The target is a bacterial addiction module antidote protein of the HigA family, and the binder is an antibody Fv with one heavy-chain and one light-chain variable domain.

Target sequence: MAKLLKNPHPGEILQEEFLEPLGLSQNALAQAIGVPANRINEIIRGRRGITADTDLRLARFFALSEGYWLRLQNVYDMMEARREVGKAIGKIKPFSASGSAADPPSAPAGRRLYA

Starting binder, with each chain numbered sequentially from its own first residue: VH: EVQLQQSGAELVKPGASVKLSCTASGFILAKYPLHWVKQRPEQGLEWIGRIYPVVSEIKYDPKFQGKATITADTSSNTAYLQLSSLTSEDTAVYYCARIIKSYYWGQGTTLTVSS VL: DIVLTQSQKFMSTSVGDRVSVTCKASQNIGNRLAWYQQKPGQSPKALIYSASNRQSGVPDRFTGSGSGTDFTLTISNVQSEDLAEYFCQQKSLTSVTFGGGTKLEIK

The two are predicted to dock like this:
Amino acid sequence: MAKLLKNPHPGEILQEEFLEPLGLSQNALAQAIGVPANRINEIIRGRRGITADTDLRLARFFALSEGYWLRLQNVYDMMEARREVGKAIGKIKPFSASGSAADPPSAPAGRRLYA
Amino acid sequence: EVQLQQSGAELVKPGASVKLSCTASGFILAKYPLHWVKQRPEQGLEWIGRIYPVVSEIKYDPKFQGKATITADTSSNTAYLQLSSLTSEDTAVYYCARIIKSYYWGQGTTLTVSS
Amino acid sequence: DIVLTQSQKFMSTSVGDRVSVTCKASQNIGNRLAWYQQKPGQSPKALIYSASNRQSGVPDRFTGSGSGTDFTLTISNVQSEDLAEYFCQQKSLTSVTFGGGTKLEIK
């Protein structure tokens, strides 16, 4: 049985790539972007997802592209969901319009490592 | 086990271009920043730049702006470093790396630029 | 632009000795400094992160200290396998820089 790859929550990236290297506390970040400290703490601990509101605040503060954090959250959520419900998804038959130009099943927005 | 496997040694002529590759196994490349580093015996280690693959956001050290192009293909879990207008100054070992708490470095690719 | 200076390029020591490799930052970087070991023909190996925290699997004889601008990697009870070059490194949002390296020779 192949081992499952670690699926890091965006909070792990925020802590290890941003806060730790910059010497920023969770409280200092929360104050700087105008959110409750508990929101940052829960994101870091992997208990809260990153919303569009939080993405815009973090992107502004860290001078990153808007949507960076949402994309990390999306990848996390998709991978978790596939691990939870993959069997049930496999039982769903794709829509097919007999002999018509039906749209092909949508590929995930990401690459095949998101599958 | 996390690994970064780099492409093989290259011998190229001045003025040419080369594209080096770095393939991740054991982790999802898209979720982590990936760095490129140049090493020459007399110059030590020089940071070239990094990419956040999930949004293709790239930062270069000014010394490498215009010389280096960093890309990634998240579907193949592979990052690339292209070097253009090669000179003898580009002769070096090139590393890809995750430069975070759990540091992972590729084995290096030797590039030799010679007439 | 943060410059890391390792003032000694070469150091010579003997098995069992204690040696200190220094790194000076051009500005205050808090504890945001790492130490690497590189043996000939090998990739760099991380020893210390955040100035004083040992990476998993690194022997206790390697210790990091300092903050702000002055940092030290101390190797106590030097072993023959410690023959290597040692680099300091800092990382910020905008750049990563390395010290020039210190080659440790074992007599």

All the structures and binding outcomes described here came out of a computer model; none was measured in a lab.

The first mutant carried light-chain R32Y, in CDR-L1. In the parent sequence, the arginine lay against the target's L22. The predicted affinity flag for R32Y came back flat, so the parent sequence stayed as it was. The tyrosine still touched L22, reached the neighboring G23 and formed a hydrogen bond to the backbone of L22. That extra polar link brought no predicted gain, and the contacts don't say why.

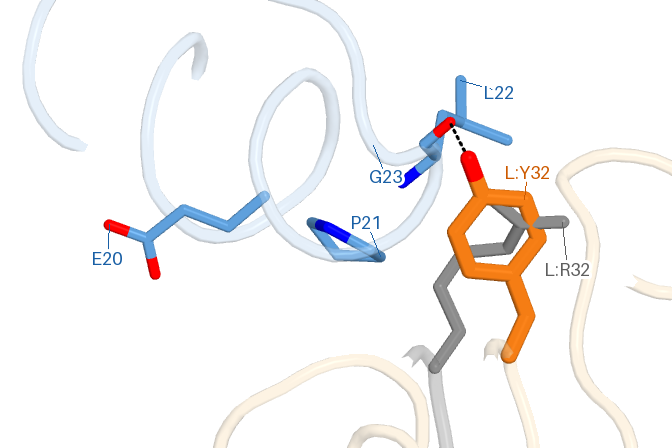
Light-chain R32Y with target residues E20, P21, L22 and G23; the old side chain is gray, the new one orange and the target blue. Here and below, any dashes link polar atoms that lie close in one sampled model; the description keeps to bonds found in a majority of the models.

Next came light-chain S50G, in CDR-L2. The parent serine made only marginal contact with the target's E20. In this binder, S50G was predicted not to alter binding, and the mutation was not carried forward. Glycine, with no side chain to offer, had no lasting contact with the target. Little was there to lose, which probably explains the result.

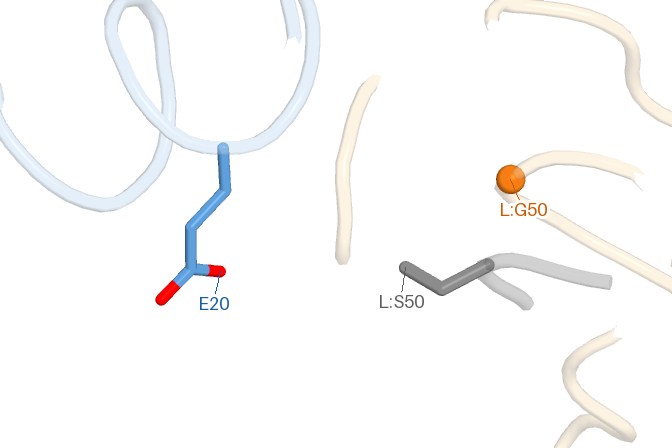
Light-chain S50G beside target residue E20.

The third mutant had heavy-chain G26S, at the start of CDR-H1, where the parent glycine just grazed the target's L5. According to the prediction, G26S made the binder no better or worse at holding the target, and the parent sequence was kept. Serine grazed L5 in the same way. A small polar side chain at the rim of the interface probably had little to work with.

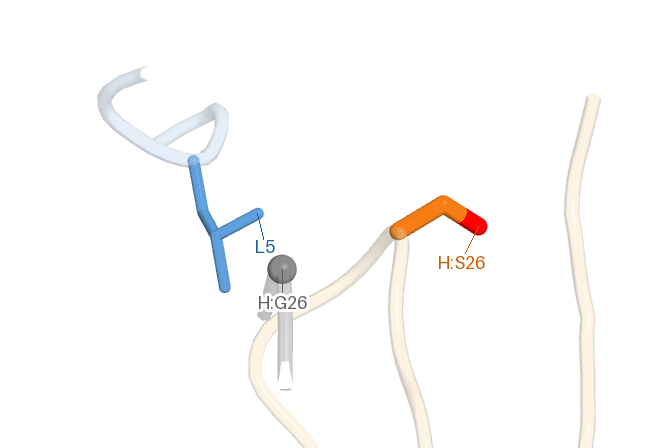
Heavy-chain G26S beside target residue L5.

Heavy-chain I100Q moved to CDR-H3, where the parent isoleucine sat against the target's E17. With I100Q, the complex was predicted to form as readily as before, so isoleucine stayed. Glutamine kept the contact with E17 and added one with P21. Swapping a greasy side chain for a polar one made no clear difference, perhaps because the neighboring glutamate is itself polar.

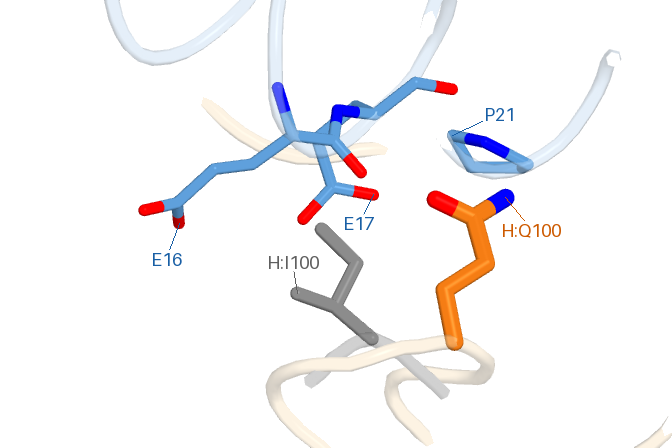
Heavy-chain I100Q with target residues E16, E17 and P21.

Heavy-chain E57S was in CDR-H2. The parent glutamate touched the target's L64 and hydrogen-bonded to S65, both to its side chain and to its backbone. Predicted affinity for the E57S variant went up, and it became the new parent sequence. Serine itself held nothing on the target. Instead, the modelled pose shifted: heavy-chain Y52 gained I13 and L72 while losing F18, and V55 gained L72. There were costs too, since K31 lost its hydrogen bond to the backbone of P8 and V54 lost Y68. One plausible reading is that greasy contact with the target's helices outweighed the lost polar links.

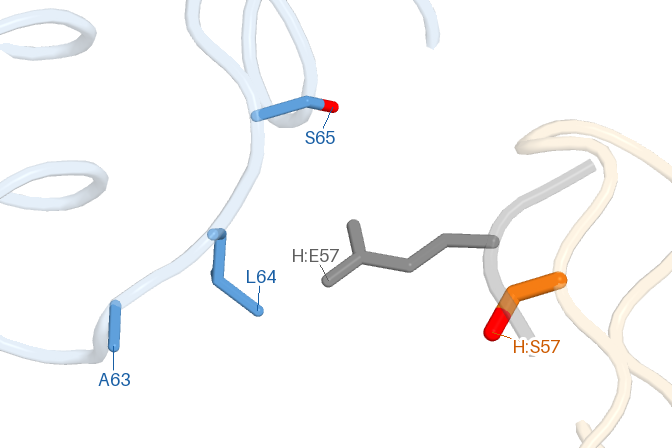
Heavy-chain E57S with target residues A63, L64 and S65.

On that new parent sequence, the next mutant carried heavy-chain K31R, in CDR-H1. The lysine hydrogen-bonded to the target's N7 and lay against P8. The predicted affinity flag for K31R was up, and arginine was carried forward. It kept both contacts, added a hydrogen bond to the backbone of P8 and reached V75. Both side chains are positively charged, so the gain more likely came from arginine's larger, hydrogen-bond-rich head group than from charge.

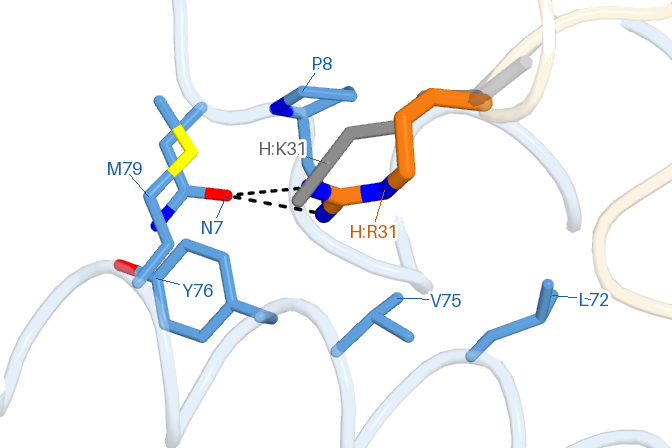
Heavy-chain K31R with target residues N7, P8, L72, V75, Y76 and M79.

Heavy-chain I100D returned to CDR-H3. After the shift in pose, the parent isoleucine leaned on the target's E16. In this binder, I100D was predicted to leave binding unaltered, and isoleucine was retained. The aspartate ended up near E16, negative beside negative. That should be unfavorable, yet no clear penalty appeared, and the contacts don't explain why.

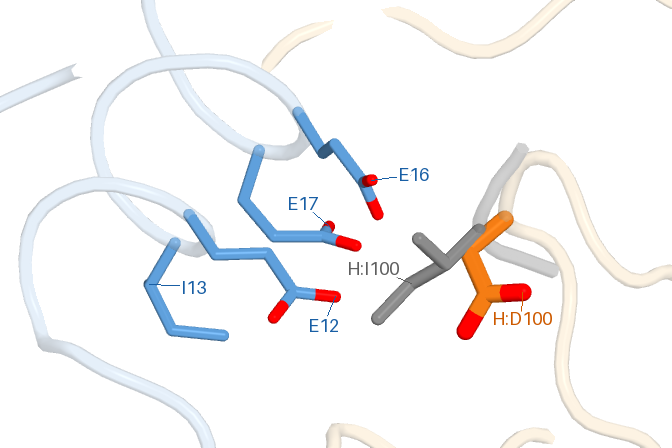
Heavy-chain I100D with target residues E12, I13, E16 and E17.

Heavy-chain G26S was then tried again, this time on the improved parent sequence, where G26 still only skimmed the target's L5. The prediction had G26S making the binder neither better nor worse at holding the target, so glycine stayed. Serine again only skimmed L5. Elsewhere, heavy-chain Y32 picked up I13, I100 picked up P21 and K101 picked up E20. Those extra contacts did not translate into a predicted gain.

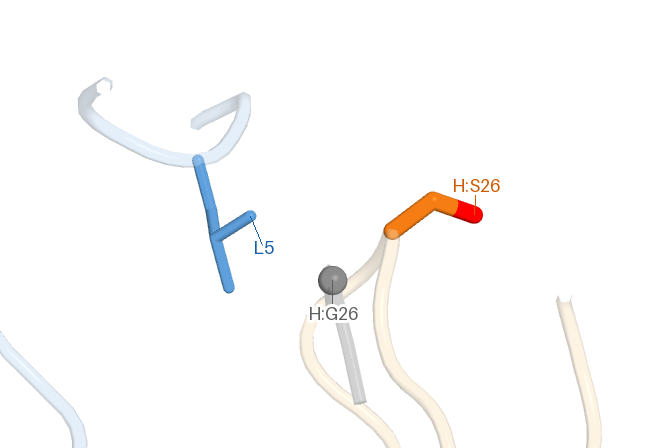
Heavy-chain G26S beside target residue L5, on the updated parent sequence.

Heavy-chain Y32L, in CDR-H1, replaced a tyrosine that rested on the target's P8. With Y32L, the complex was predicted to form less readily, and tyrosine was kept. Leucine touched the same proline, so the list of contacts looks unchanged. What disappeared was the aromatic ring with its hydroxyl, and a flat ring often suits a proline well. That may be the reason, though the contacts alone don't prove it.

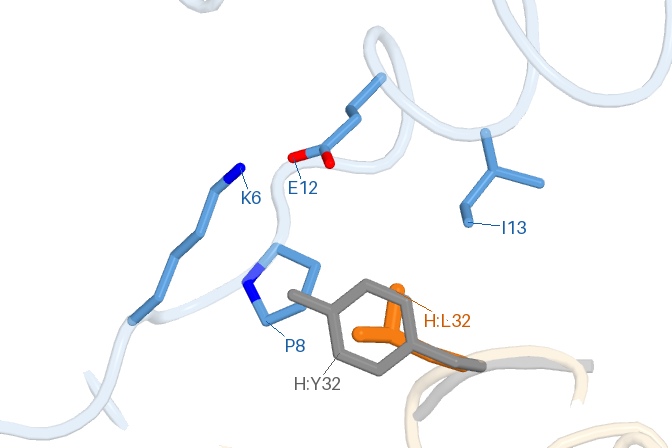
Heavy-chain Y32L with target residues K6, P8, E12 and I13.

Heavy-chain I100L tested another greasy side chain in CDR-H3, in place of the isoleucine beside the target's E16. Predicted affinity for the I100L variant stayed the same, and the parent sequence did not change. Leucine held E16 and also touched E17. The two side chains are the same size and equally greasy, so a similar result is unsurprising.

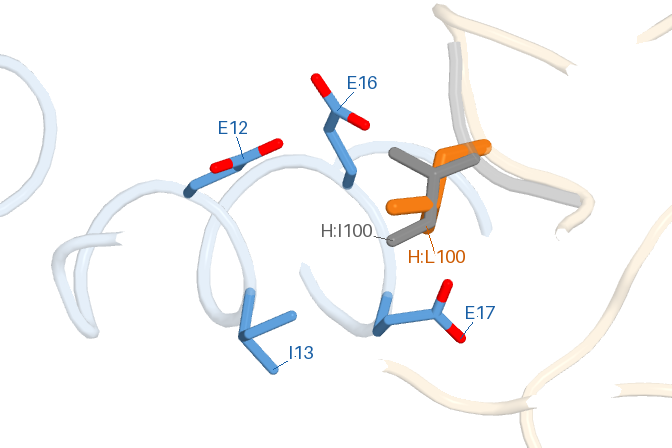
Heavy-chain I100L with target residues E12, I13, E16 and E17.

Heavy-chain I28T, in CDR-H1, changed an isoleucine that nestled against the target's L5 and M79. The predicted affinity flag for I28T was sharply down, and isoleucine stayed. The model could not settle on a trustworthy placement for this mutant, so there are no new contacts to describe. Threonine is smaller and more polar than isoleucine, which likely suits two greasy target residues poorly.

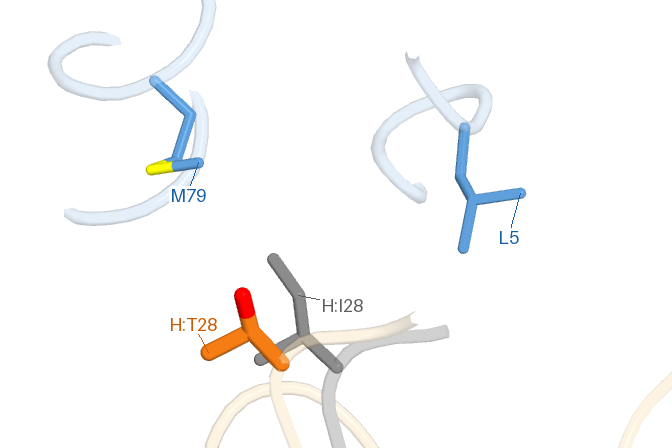
Heavy-chain I28T with target residues L5 and M79.

Heavy-chain V55E, in CDR-H2, replaced a valine in contact with the target's Y68 and L72. In this binder, V55E was predicted to reduce binding, so valine was kept. Glutamate did form a salt bridge with R71, and it still touched Y68. Around it, though, Y52 lost I13 and L72, and V54 lost V75. New contacts appeared as well, including a hydrogen bond from R31 to the backbone of V75. The salt bridge probably did not repay the greasy contact given up.

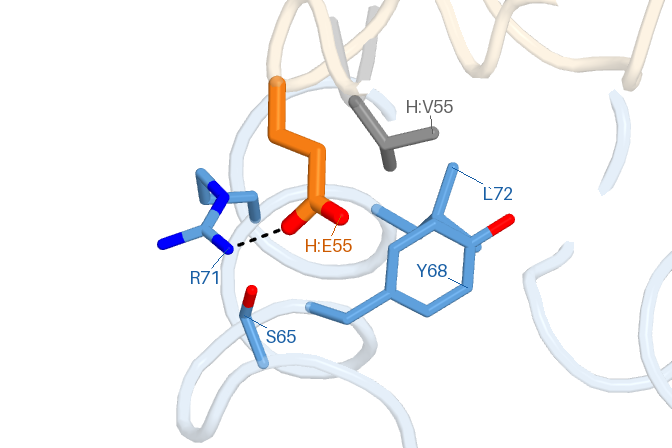
Heavy-chain V55E with target residues S65, Y68, R71 and L72.

Heavy-chain F27W sat beside I28 in CDR-H1, where the parent phenylalanine only brushed the target's L5. According to the prediction, F27W made the binder no better or worse at holding the target, and phenylalanine remained. Tryptophan only brushed L5 as well. Its larger ring evidently found no new surface, which fits the unchanged outcome.

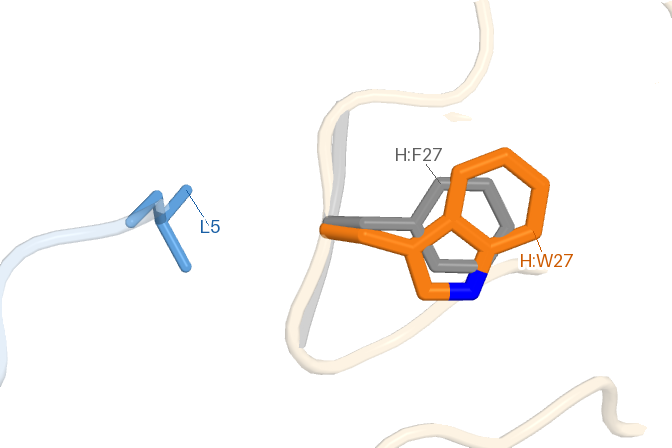
Heavy-chain F27W beside target residue L5.

Light-chain R32N went back to CDR-L1. In the current parent sequence, the arginine hydrogen-bonded to the backbone of the target's P21 and touched P21 and L22. With R32N, the complex was predicted to form more readily, and asparagine was carried forward. It kept the hydrogen bond and the contact with P21 but gave up L22. The contacts alone don't account for the gain; perhaps a shorter, uncharged side chain could hold the same link at less cost.

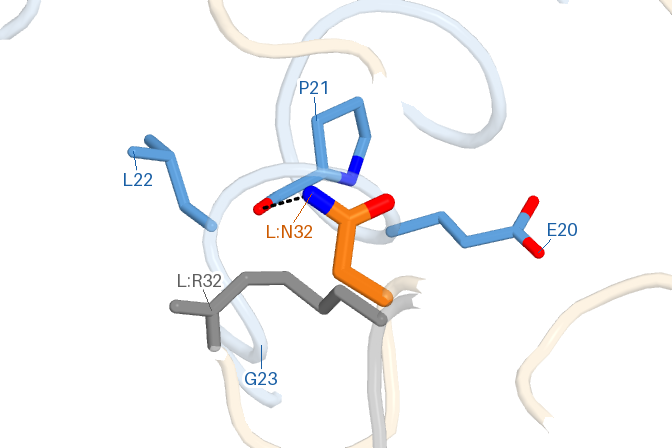
Light-chain R32N with target residues E20, P21, L22 and G23.

Light-chain N32L tested that same position on the new parent sequence, in which N32 hydrogen-bonded to the backbone of the target's P21 and lay against it. Predicted affinity for the N32L variant went down, so asparagine stayed. Leucine touched E20, P21 and L22, more residues than before, but it cannot make a side-chain hydrogen bond. Losing that link is a reasonable explanation. The mutant also eased heavy-chain K101 away from the target's similarly charged K6, which did not rescue it.

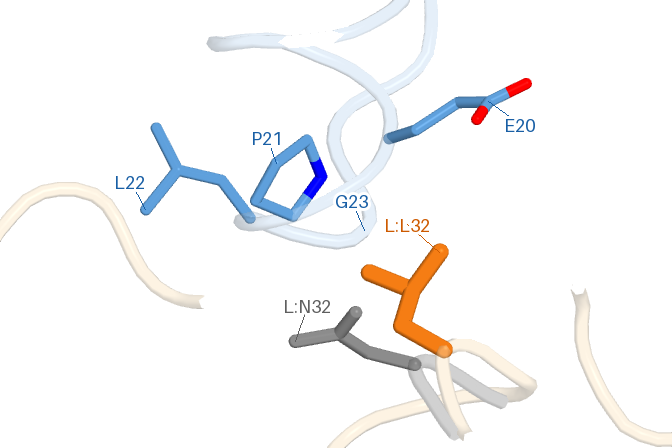
Light-chain N32L with target residues E20, P21, L22 and G23.

Heavy-chain Y52D, in CDR-H2, replaced a tyrosine that touched the target's I13, Y68 and L72. The predicted affinity flag for Y52D was steeply down, and tyrosine was kept. Aspartate held on to Y68, even hydrogen-bonding to it, but lost I13 and L72. The pose shifted, and R31 lost its hydrogen bond to the backbone of P8. A small charged side chain is likely a poor replacement for a broad aromatic one among greasy residues.

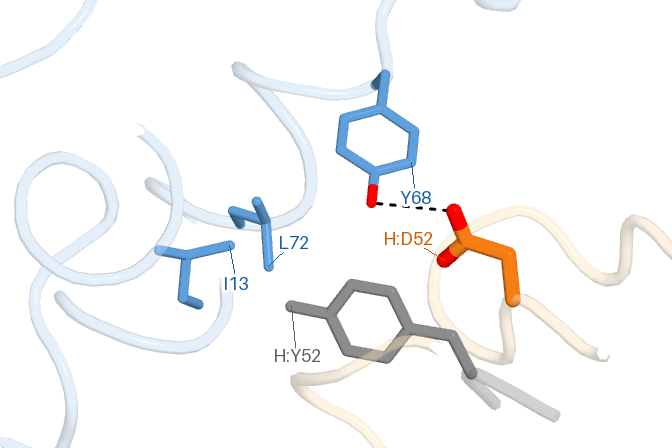
Heavy-chain Y52D with target residues I13, Y68 and L72.

Light-chain L93I, in CDR-L3, changed a leucine resting on the target's F18 and L22. In this binder, L93I was predicted to make no difference to binding, and leucine stayed. Isoleucine kept F18 and let go of L22, while light-chain K91 gained contact with E17. The two side chains are equally greasy, which may be why the swap was tolerated.

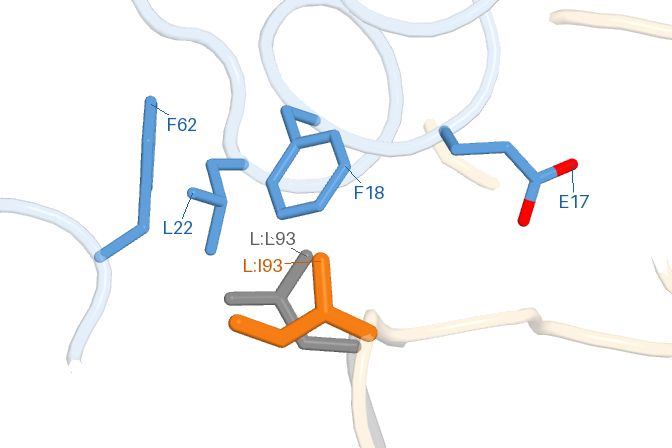
Light-chain L93I with target residues E17, F18, L22 and F62.

Heavy-chain R31K put lysine back in CDR-H1, in place of the arginine that hydrogen-bonded to the target's N7 and to the backbone of P8, and also touched P8 and V75. The prediction had R31K making the binder worse at holding the target, so arginine was kept. Lysine retained N7 and P8 and hydrogen-bonded to the backbone of V75, but lost the link to the backbone of P8. This agrees with the earlier K31R result, and again suggests that arginine's head group matters beyond its charge.

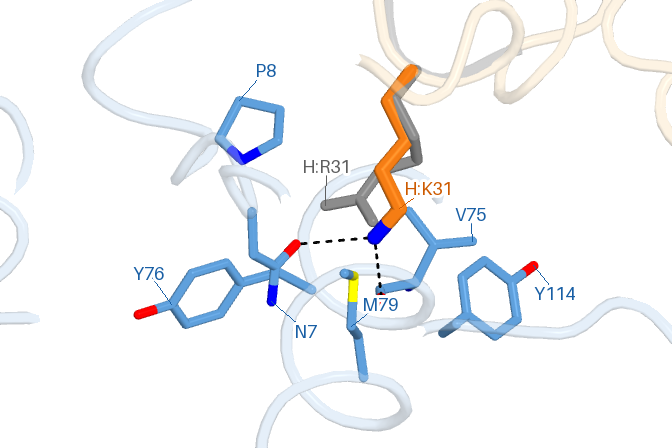
Heavy-chain R31K with target residues N7, P8, V75, Y76, M79 and Y114.

The best design therefore combined heavy-chain E57S and K31R with light-chain R32N, and its predicted binding was far better than the starting binder's.

Final binder: VH: EVQLQQSGAELVKPGASVKLSCTASGFILARYPLHWVKQRPEQGLEWIGRIYPVVSSIKYDPKFQGKATITADTSSNTAYLQLSSLTSEDTAVYYCARIIKSYYWGQGTTLTVSS VL: DIVLTQSQKFMSTSVGDRVSVTCKASQNIGNNLAWYQQKPGQSPKALIYSASNRQSGVPDRFTGSGSGTDFTLTISNVQSEDLAEYFCQQKSLTSVTFGGGTKLEIK

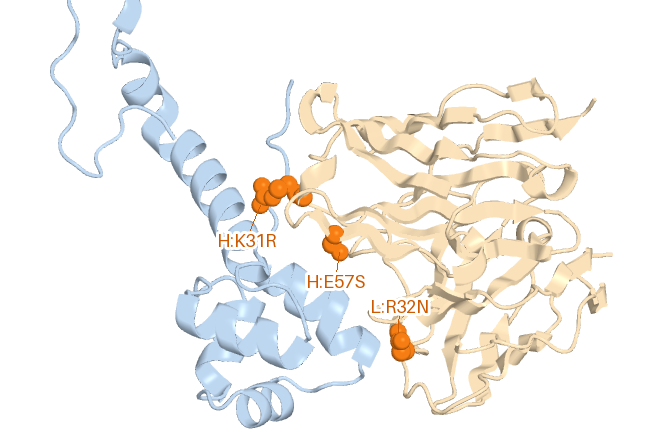
The whole final complex, with the target pale blue, the binder pale orange and the side chains that differ from the start shown as orange spheres.

What this target seems to want, as far as the predictions go, is a greasy, aromatic heavy-chain surface with a few well-placed polar links. Heavy-chain position 28 favors a greasy side chain against L5 and M79, and position 52 favors a broad aromatic one across I13, Y68 and L72. Position 32 favors tyrosine over leucine beside P8. At position 55, valine was preferred to glutamate, even with R71 in reach. Position 31 favors arginine over lysine, a preference seen in both directions, with N7 and P8 as its partners.

On the light chain, position 32 favors asparagine, which links to the backbone of P21; leucine was predicted to be worse. Tyrosine there was tried only on the starting binder, so it was never compared with asparagine directly. Heavy-chain position 57 did better with a small serine than with glutamate, although the whole pose moved with that change. Heavy-chain positions 26, 27 and 100 and light-chain position 93 tolerated everything tried, so they look like poor places to seek large gains. The main things to avoid are small polar or charged side chains where the heavy chain meets the target's greasy residues, and trading that contact for a single new salt bridge or hydrogen bond.